# Designing a minibinder against a bL12 domain protein

The target was the large ribosomal subunit protein bL12 C-terminal domain-containing protein from Streptomycetaceae.

Target sequence: MLFSAIERKVDRVERRIRLMERRQELILRHLGIEEVDAPDLREINELVRQGKKIQAIKAYRELTGAGLKEAKEAVERLPGNV

Starting binder sequence: SFENMSPSEKVSVLVDDILDYMANGGSIDVLKEIVKGLQRLIDFTSSLPPSEETRGVVQELKDLKDYIEEYIAENQ

Computed backbone of the complex, before any changes:
């Protein structure tokens, strides 16, 4: 309630981004290609080994609930990431 | 659902969506526009009465903006 104006502005930015991605996401769902499961630490380590740093950060946040800075720092400490 | 999320939870979803965009070949020009939008959101949220939640939202938005700017610098 106190943050309703913040919510509207966040919603506006989110909507712009989602519109850019929504057509692609809907196509993938119609084709049944994209399945989403909760990641684990093994999956995160594999993403780092593949050089998929952004995906590893996202997966770390999903697993741990960490903020972006914490997740970035944690992923950067994993082996093979410089 | 998204409508029932707190501001902090909504910001977390926003972070994830921007990370997805960047991971999938996000346009640098679009990211520059997102940075501008984030700055406006930071300025607005910083103008609200201070609280623990407001400070957390502002900090997460700043961290997101910083990350995107770093990405732009590395990829333009």
């Amino acid at each position: 309630m106190l943050f309703s104006a913040i919510e509207r502005k966040v919603d506006r930015v989110e909507r712009r981004i989602r519109l850019m991605e929504r057509r692609q996401e809907l196509i993938l769902r119609h084709l049944g290609i994209e399945e989403v499961d909760a990641p684990d630490l093994r999956e995160i380590n594999e993403l780092v080994r593949q050089g998929k740093k952004i995906q590893a950060i996202k997966a770390y946040r999903e697993l741990t609930g960490a903020g972006l800075k914490e997740a970035k720092e944690a992923v950067e400490r994993l082996p093979g990431n410089v | 659902s998204f409508e029932n999320m707190s501001p902090s939870e909504k910001v977390s979803v926003l972070v994830d969506d921007i990370l997805d965009y960047m991971a999938n070949g996000g346009s640098i020009d679009v990211l520059k526009e997102i940075v501008k939008g984030l700055q406006r959101l930071i300025d607005f949220t910083s103008s609200l009465p201070p609280s623990e939640e407001t400070r957390g939202v502002v900090q997460e938005l700043k961290d997101l903006k910083d990350y995107i700017e770093e990405y732009i610098a590395e990829n333009q």

All structures and binding outcomes described here were predicted by computer, and none was measured in a laboratory.

Step 1. The changes K10R, S12K and L19M seemed to hurt predicted binding. In the starting binder, Lys10 lay against the target's Glu7, Ser12 hydrogen-bonded to target Arg61, and Leu19 nestled among target Ile54, Lys58 and Leu68. The variant could not be placed reliably, so its contacts were unknown. A lysine beside target Arg61 may have been repelled, although any of the three changes could have been responsible. The starting design was retained.

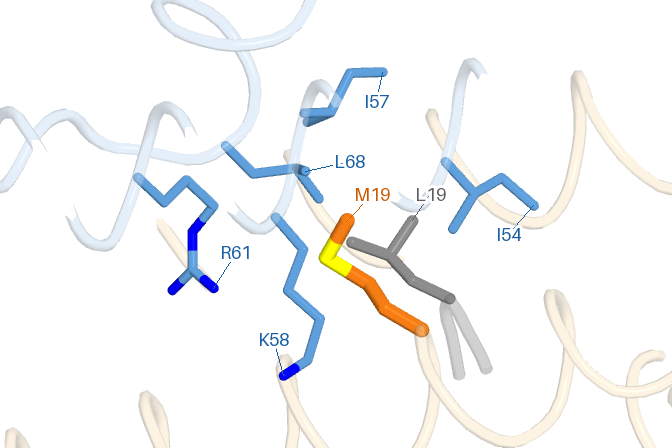
L19M, with the old side chain in gray, the new one in orange, and target Ile54, Ile57, Lys58, Arg61 and Leu68 in blue. Here and below, any dashes link polar atoms that lie close in one sampled model; the discussion ignores those that don't recur across predictions.

Step 2. For V11L, E60L and L64M, the direction of predicted binding was downward. Binder Glu60 had formed a salt bridge with target Arg61 and a hydrogen bond to the backbone of target Leu68, neither of which a leucine side chain can make. Binder Leu64 had also touched Leu68, while Val11 had no regular partner. No dependable arrangement emerged, perhaps because of the lost charge or altered packing, and the changes were dropped.

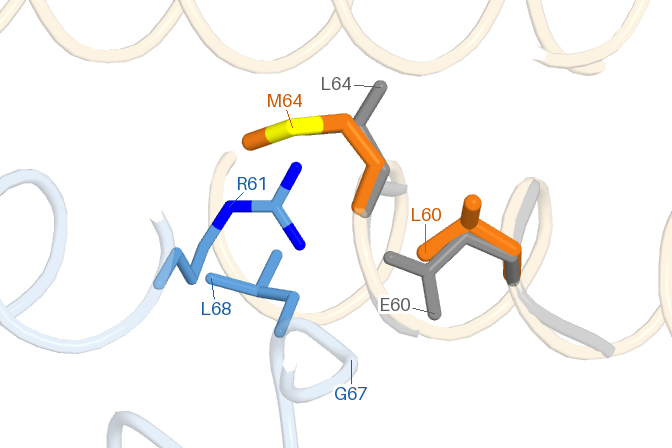
E60L and L64M, superimposed on the earlier design's pose, with target Arg61, Gly67 and Leu68.

Step 3. My read on L41A with Y67F was a probable gain in predicted affinity. Binder Phe67 kept the tyrosine's contacts with target Ile57, Leu68 and Lys72, and a ring without a hydroxyl may have suited that largely nonpolar patch. Ala41 only grazed target Lys9, where leucine had rested. Elsewhere, binder Met22 reached target Ile54, and Glu60 lost its hydrogen bond to target Leu68. Neither change could be credited alone, and both entered the best design so far.

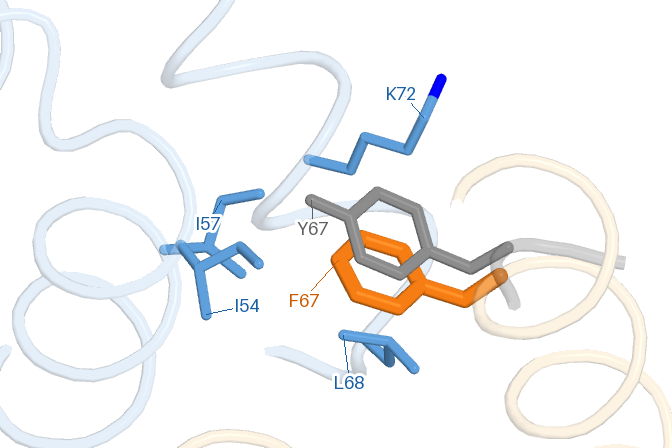
Y67F among target Ile54, Ile57, Leu68 and Lys72.

Step 4. The computed affinity with L14H, D17Y and Y21G trailed that of the best design so far. Binder Leu14 had lain against target Val10, Val13 and Glu14, whereas His14 found no lasting partner. D17Y removed a negative charge near target Glu14, but the tyrosine merely brushed target Leu31 in a different binding arrangement. Binder position 21 made no regular contact either way, though glycine may have destabilized the first helix. None was kept.

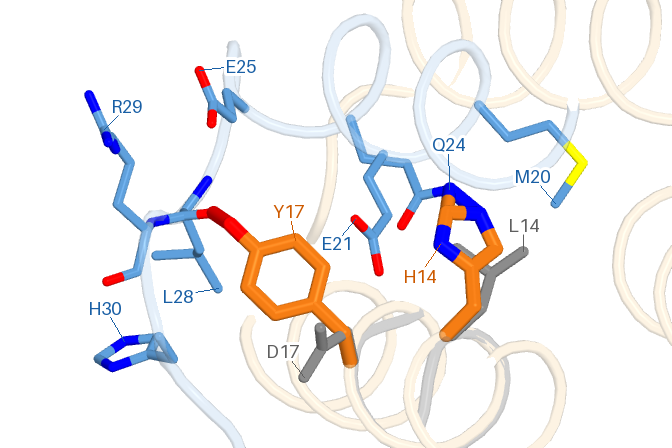
D17Y and L14H, with the old binder overlaid on the new pose, near target Met20, Glu21, Gln24, Glu25 and Leu28.

Step 5. As a result of D20E, V30Y, D63Y and Y71F, predicted affinity was essentially neither gained nor lost. Binder Glu20 preserved the salt bridge to target Lys58, and Phe71 still leaned on target Ile54. Tyr63 extended its position's reach from target Lys69 to Leu68 and Lys72, while Tyr30 lost a faint contact with target Met20. The binder shifted, adding a backbone hydrogen bond between its Ala23 and target Gln55. The added contacts brought no net benefit, and the set was left behind.

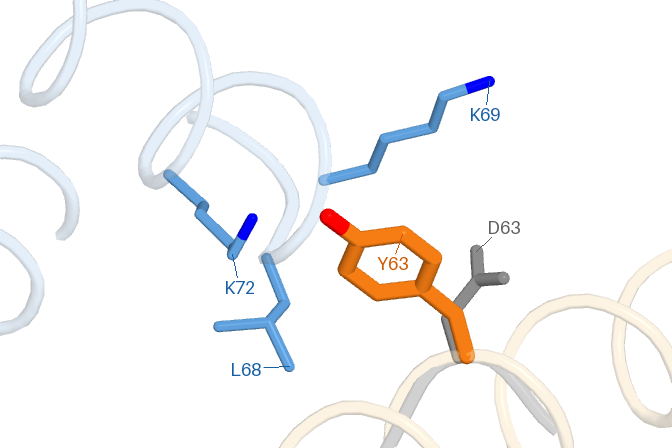
D63Y beside target Leu68, Lys69 and Lys72, with the old binder overlaid on the new pose.

Step 6. Here is what V15L, D16T, F44Y and E70A did to this binder: they lowered its modelled affinity. Binder Asp16 and Glu70 had formed salt bridges with target Arg61 and Lys72, respectively. Val15 had sat against target Arg61 and Leu68, and Phe44 against target Ala5, Ile6 and Lys9. The variant's placement was uncertain, but removing acids that faced a basic surface was a plausible cause. The changes were discarded.

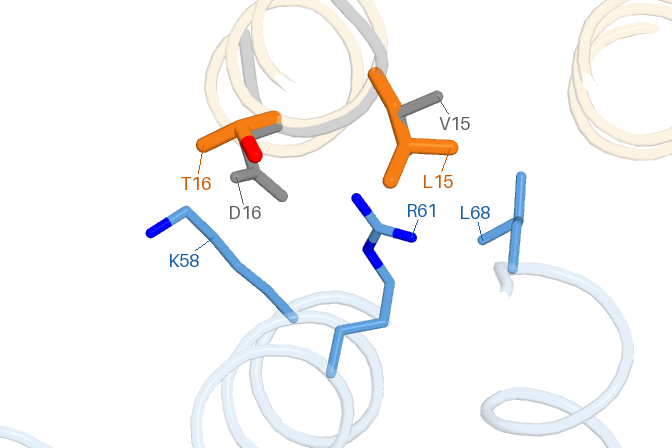
V15L and D16T, superimposed on the earlier design's pose, with target Lys58, Arg61 and Leu68.

Step 7. The changes N24D, V57I and F67H seemed to hurt predicted binding severely. Binder Asn24 had no regular partner and Val57 only grazed target Ile6, but Phe67 had pressed against target Ile57, Leu68 and Lys72. Suspicion therefore fell on the smaller, more polar histidine, though there was no trustworthy complex to inspect. The step 3 design remained the best so far.

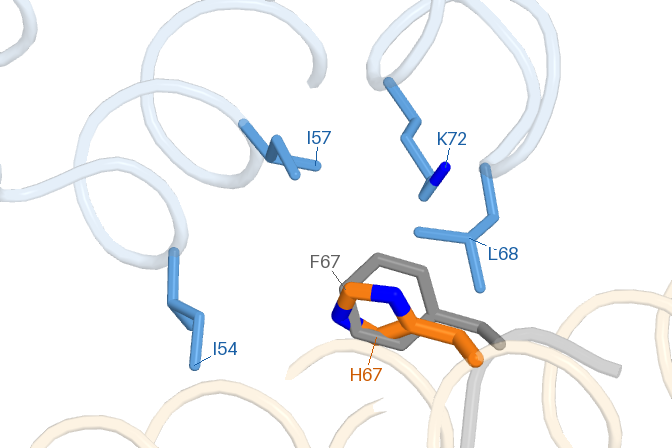
F67H with target Ile54, Ile57, Leu68 and Lys72.

Step 8. For K10R, V15I and V58I, the direction of predicted binding was upward. Binder Arg10 kept lysine's packing and salt bridge with target Glu7, Ile15 kept valine's contacts with target Arg61 and Leu68, and position 58 still had no steady partner. These unchanged contacts did not explain the gain. Isoleucine adds a carbon while keeping valine's branching near the backbone, so it may have filled space better at the interface or within the binder. All three changes were carried forward.

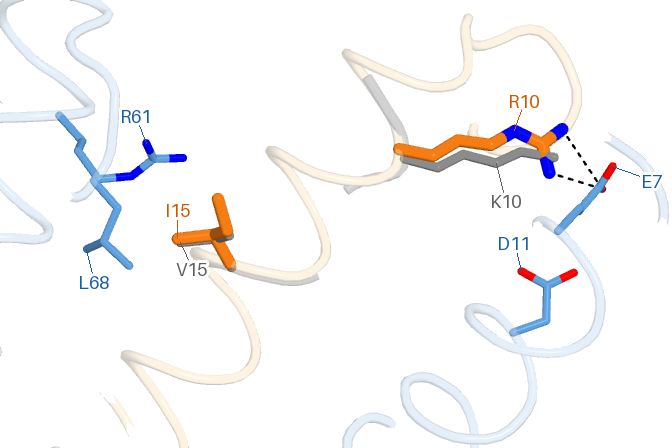
K10R and V15I with target Glu7, Asp11, Arg61 and Leu68.

Step 9. I read I18T, A41N, G56S and D63N as a probable gain in computed affinity. Binder Asn63 settled against target Lys69, which aspartate had only skimmed. Thr18 gave up isoleucine's contact with target Ile17, Asn41 lost a slight touch on target Lys9, and position 56 stayed free of lasting contacts. As the binder shifted, its Arg10 and Leu14 also stopped packing against target Glu7 and Glu14. This suggested that contacts with the target's N-terminal stretch were dispensable. The variant became the best design so far.

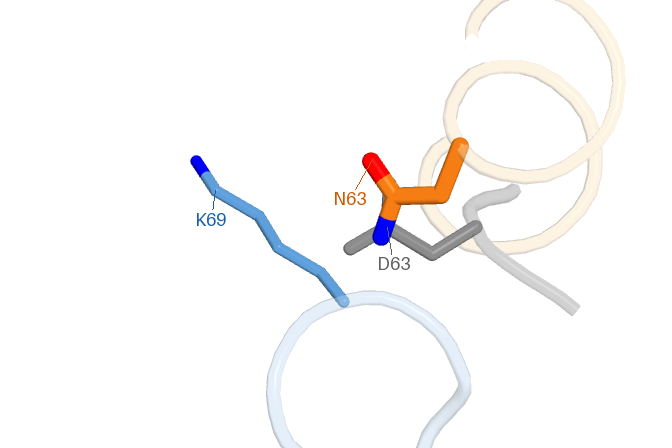
D63N beside target Lys69.

Step 10. The predicted affinity conferred by S8T, S56G and N63A roughly equalled that of the best design so far. Binder Ala63 touched target Leu68 where asparagine had touched Lys69, and positions 8 and 56 remained without partners. With a shift in pose, binder Ser12 regained a backbone hydrogen bond to target Arg61, while Asp16 met target Lys58 but also approached the like-charged target Glu62. These effects may have cancelled, and nothing was adopted.

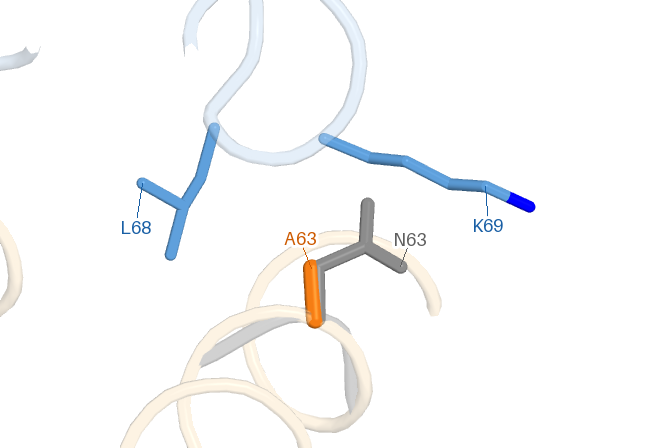
N63A with target Leu68 and Lys69, the old binder overlaid on the new pose.

Step 11. As a result of S6N and E53Q, expected affinity was not appreciably gained or lost. Binder position 6, in a loop, and position 53, in the third helix, had no consistent target contact before or after. The pose moved, but mild polar swaps at such sites apparently mattered little. The step 9 design was retained.

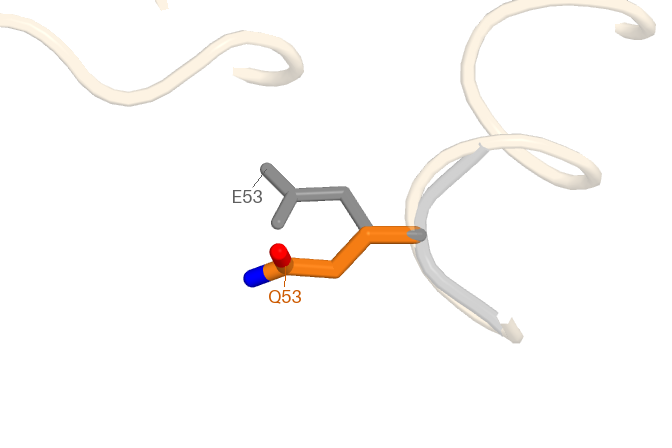
E53Q, with the old binder overlaid on the new pose and no target residue near enough to draw.

Step 12. Here is what P7L and D16R did: they sharply lowered predicted affinity. Binder position 7 had no steady partner in either form. Reversing the charge at position 16 removed the salt bridge to target Arg61. The new arginine instead hydrogen-bonded to the backbone of target Arg12 and lay against the like-charged target Arg15, while binder Ala23 lost contact with target Ile54. The reversal was the likelier culprit, and both changes were rejected.

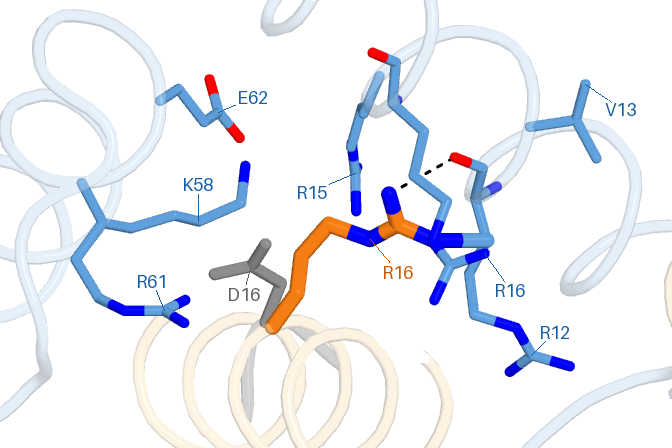
D16R, with the old binder overlaid on the new pose, among target residues including Arg12, Arg15, Lys58 and Arg61.

Step 13. The changes S6N, E9L, L19F and E52D appeared to do great harm to modelled binding. Binder Phe19 kept leucine's contacts with target Ile54 and Leu68 but traded Lys58 for Ile57. Binder Ala23 came away from target Ile54, and Phe67 from target Leu68, as though the bulky ring had crowded its neighbours out. Leu9 just brushed target Arg16, and binder positions 6 and 52 had no regular partners. The set was dropped.

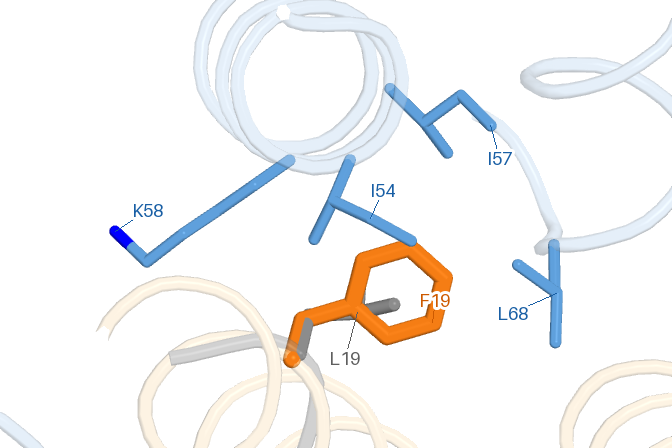
L19F with target Ile54, Ile57, Lys58 and Leu68, the old binder overlaid on the new pose.

Step 14. For R10N, L19V, E53R and F67Y, the direction of predicted binding was steeply downward. Binder Arg10 and Glu53 had no lasting contacts to lose, but Leu19 and Phe67 had both covered target Ile54 and Leu68. No reliable complex was obtained. Valine may have been too short, and the restored hydroxyl may have added a cost, although the starting design had accommodated Tyr67. None was carried forward.

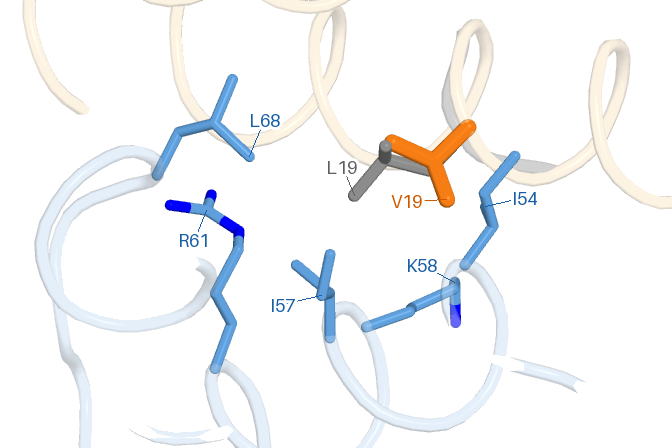
L19V, superimposed on the earlier design's pose, with target Ile54, Ile57, Lys58, Arg61 and Leu68.

Step 15. My read on E9D with M22Q was a probable large loss in predicted affinity. Binder Met22 had rested on target Ile54, which Gln22 scarcely reached in the shifted pose. Neither acid at binder position 9 held a target contact. The simplest inference was that a polar amide covered the hydrophobic Ile54 poorly. The best design so far stayed unchanged.

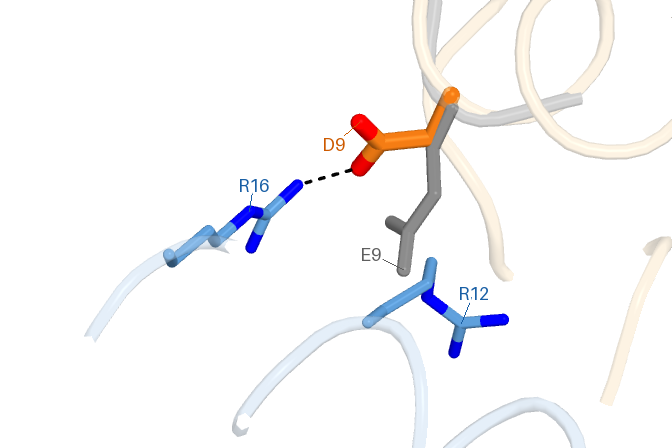
E9D near target Arg12 and Arg16, with the old binder overlaid on the new pose.

Step 16. The computed affinity with S8N, L19M, E52D and E53V fell far behind that of the best design so far. Binder Met19 kept contact with target Ile54, Lys58 and Leu68 and added Ile57, but the pose shifted and binder Phe67 lost target Ile54. The other changed positions had no steady partners before or after. Flexible methionine may have fitted less snugly than branched leucine, although effects on the binder's own helices could not be excluded. The changes were set aside.

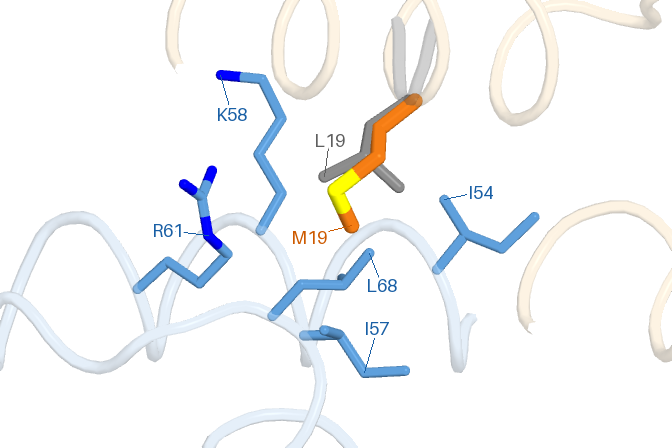
L19M with target Ile54, Ile57, Lys58, Arg61 and Leu68, the old binder overlaid on the new pose.

Step 17. As a result of S8T, F67E and E70P, much predicted affinity was lost. Binder Ser8 had no regular partner, but Phe67 had spanned target Ile54, Ile57, Leu68 and Lys72, and Glu70 had paired with that lysine. The variant could not be positioned with confidence. Glutamate probably suited the nonpolar patch poorly, while proline could not keep the salt bridge and may have distorted the third helix. These changes were rejected.

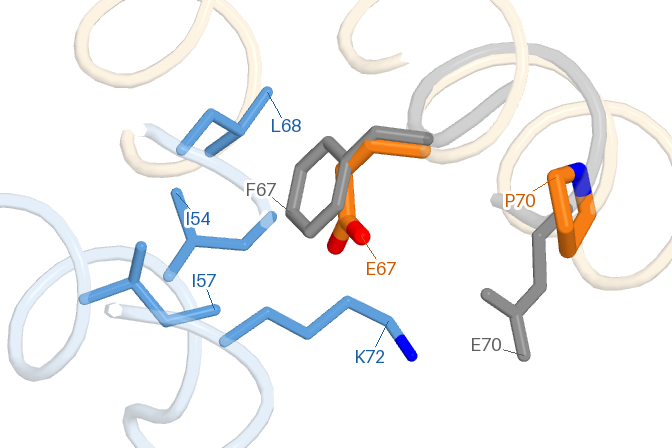
F67E and E70P, superimposed on the earlier design's pose, with target Ile54, Ile57, Leu68 and Lys72.

The best design overall came from step 9. It carried K10R, V15I, I18T, L41N, G56S, V58I, D63N and Y67F relative to the start, and was predicted to bind far better, with a confidently modelled interface.

Final binder sequence: SFENMSPSERVSVLIDDTLDYMANGGSIDVLKEIVKGLQRNIDFTSSLPPSEETRSVIQELKNLKDFIEEYIAENQ

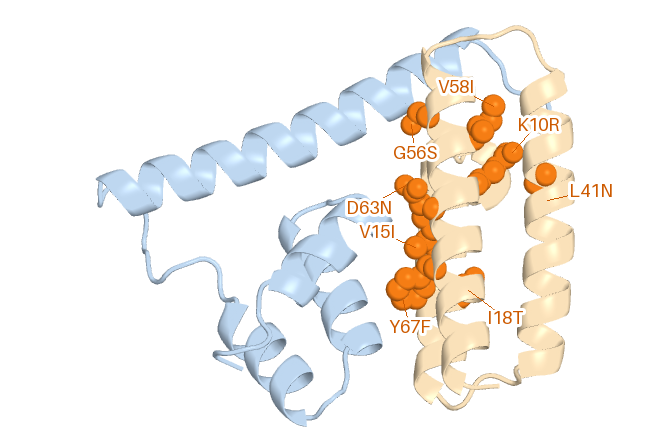
The final complex, with the target in pale blue, the binder in pale orange, and side chains that differ from the start as orange spheres.

The predictions favored a binder whose first and third helices covered the target's hydrophobic Ile54, Ile57 and Leu68. On the binder, that meant isoleucine at 15, leucine at 19 and 64, methionine at 22, a small alanine at 23, phenylalanine at 67 and an aromatic ring at 71. Around this core they favored acids facing basic residues, with binder Asp16, Asp20 and Glu70 paired to target Arg61, Lys58 and Lys72, respectively. Binder Ser12 added a hydrogen bond to target Arg61, while position 63, beside target Lys69, accepted varied side chains.

The predictions disfavored variants that replaced binder Leu19, even with another hydrophobic residue, put strongly polar side chains at 22 or 67, placed positive charge at 12 or 16, or removed the acids at 16 and 70. Because changes always came in groups, each of these preferences remained an inference. Overall, the modelled binding benefited more from a well-fitted nonpolar core edged with complementary charges than from simply touching more of the target.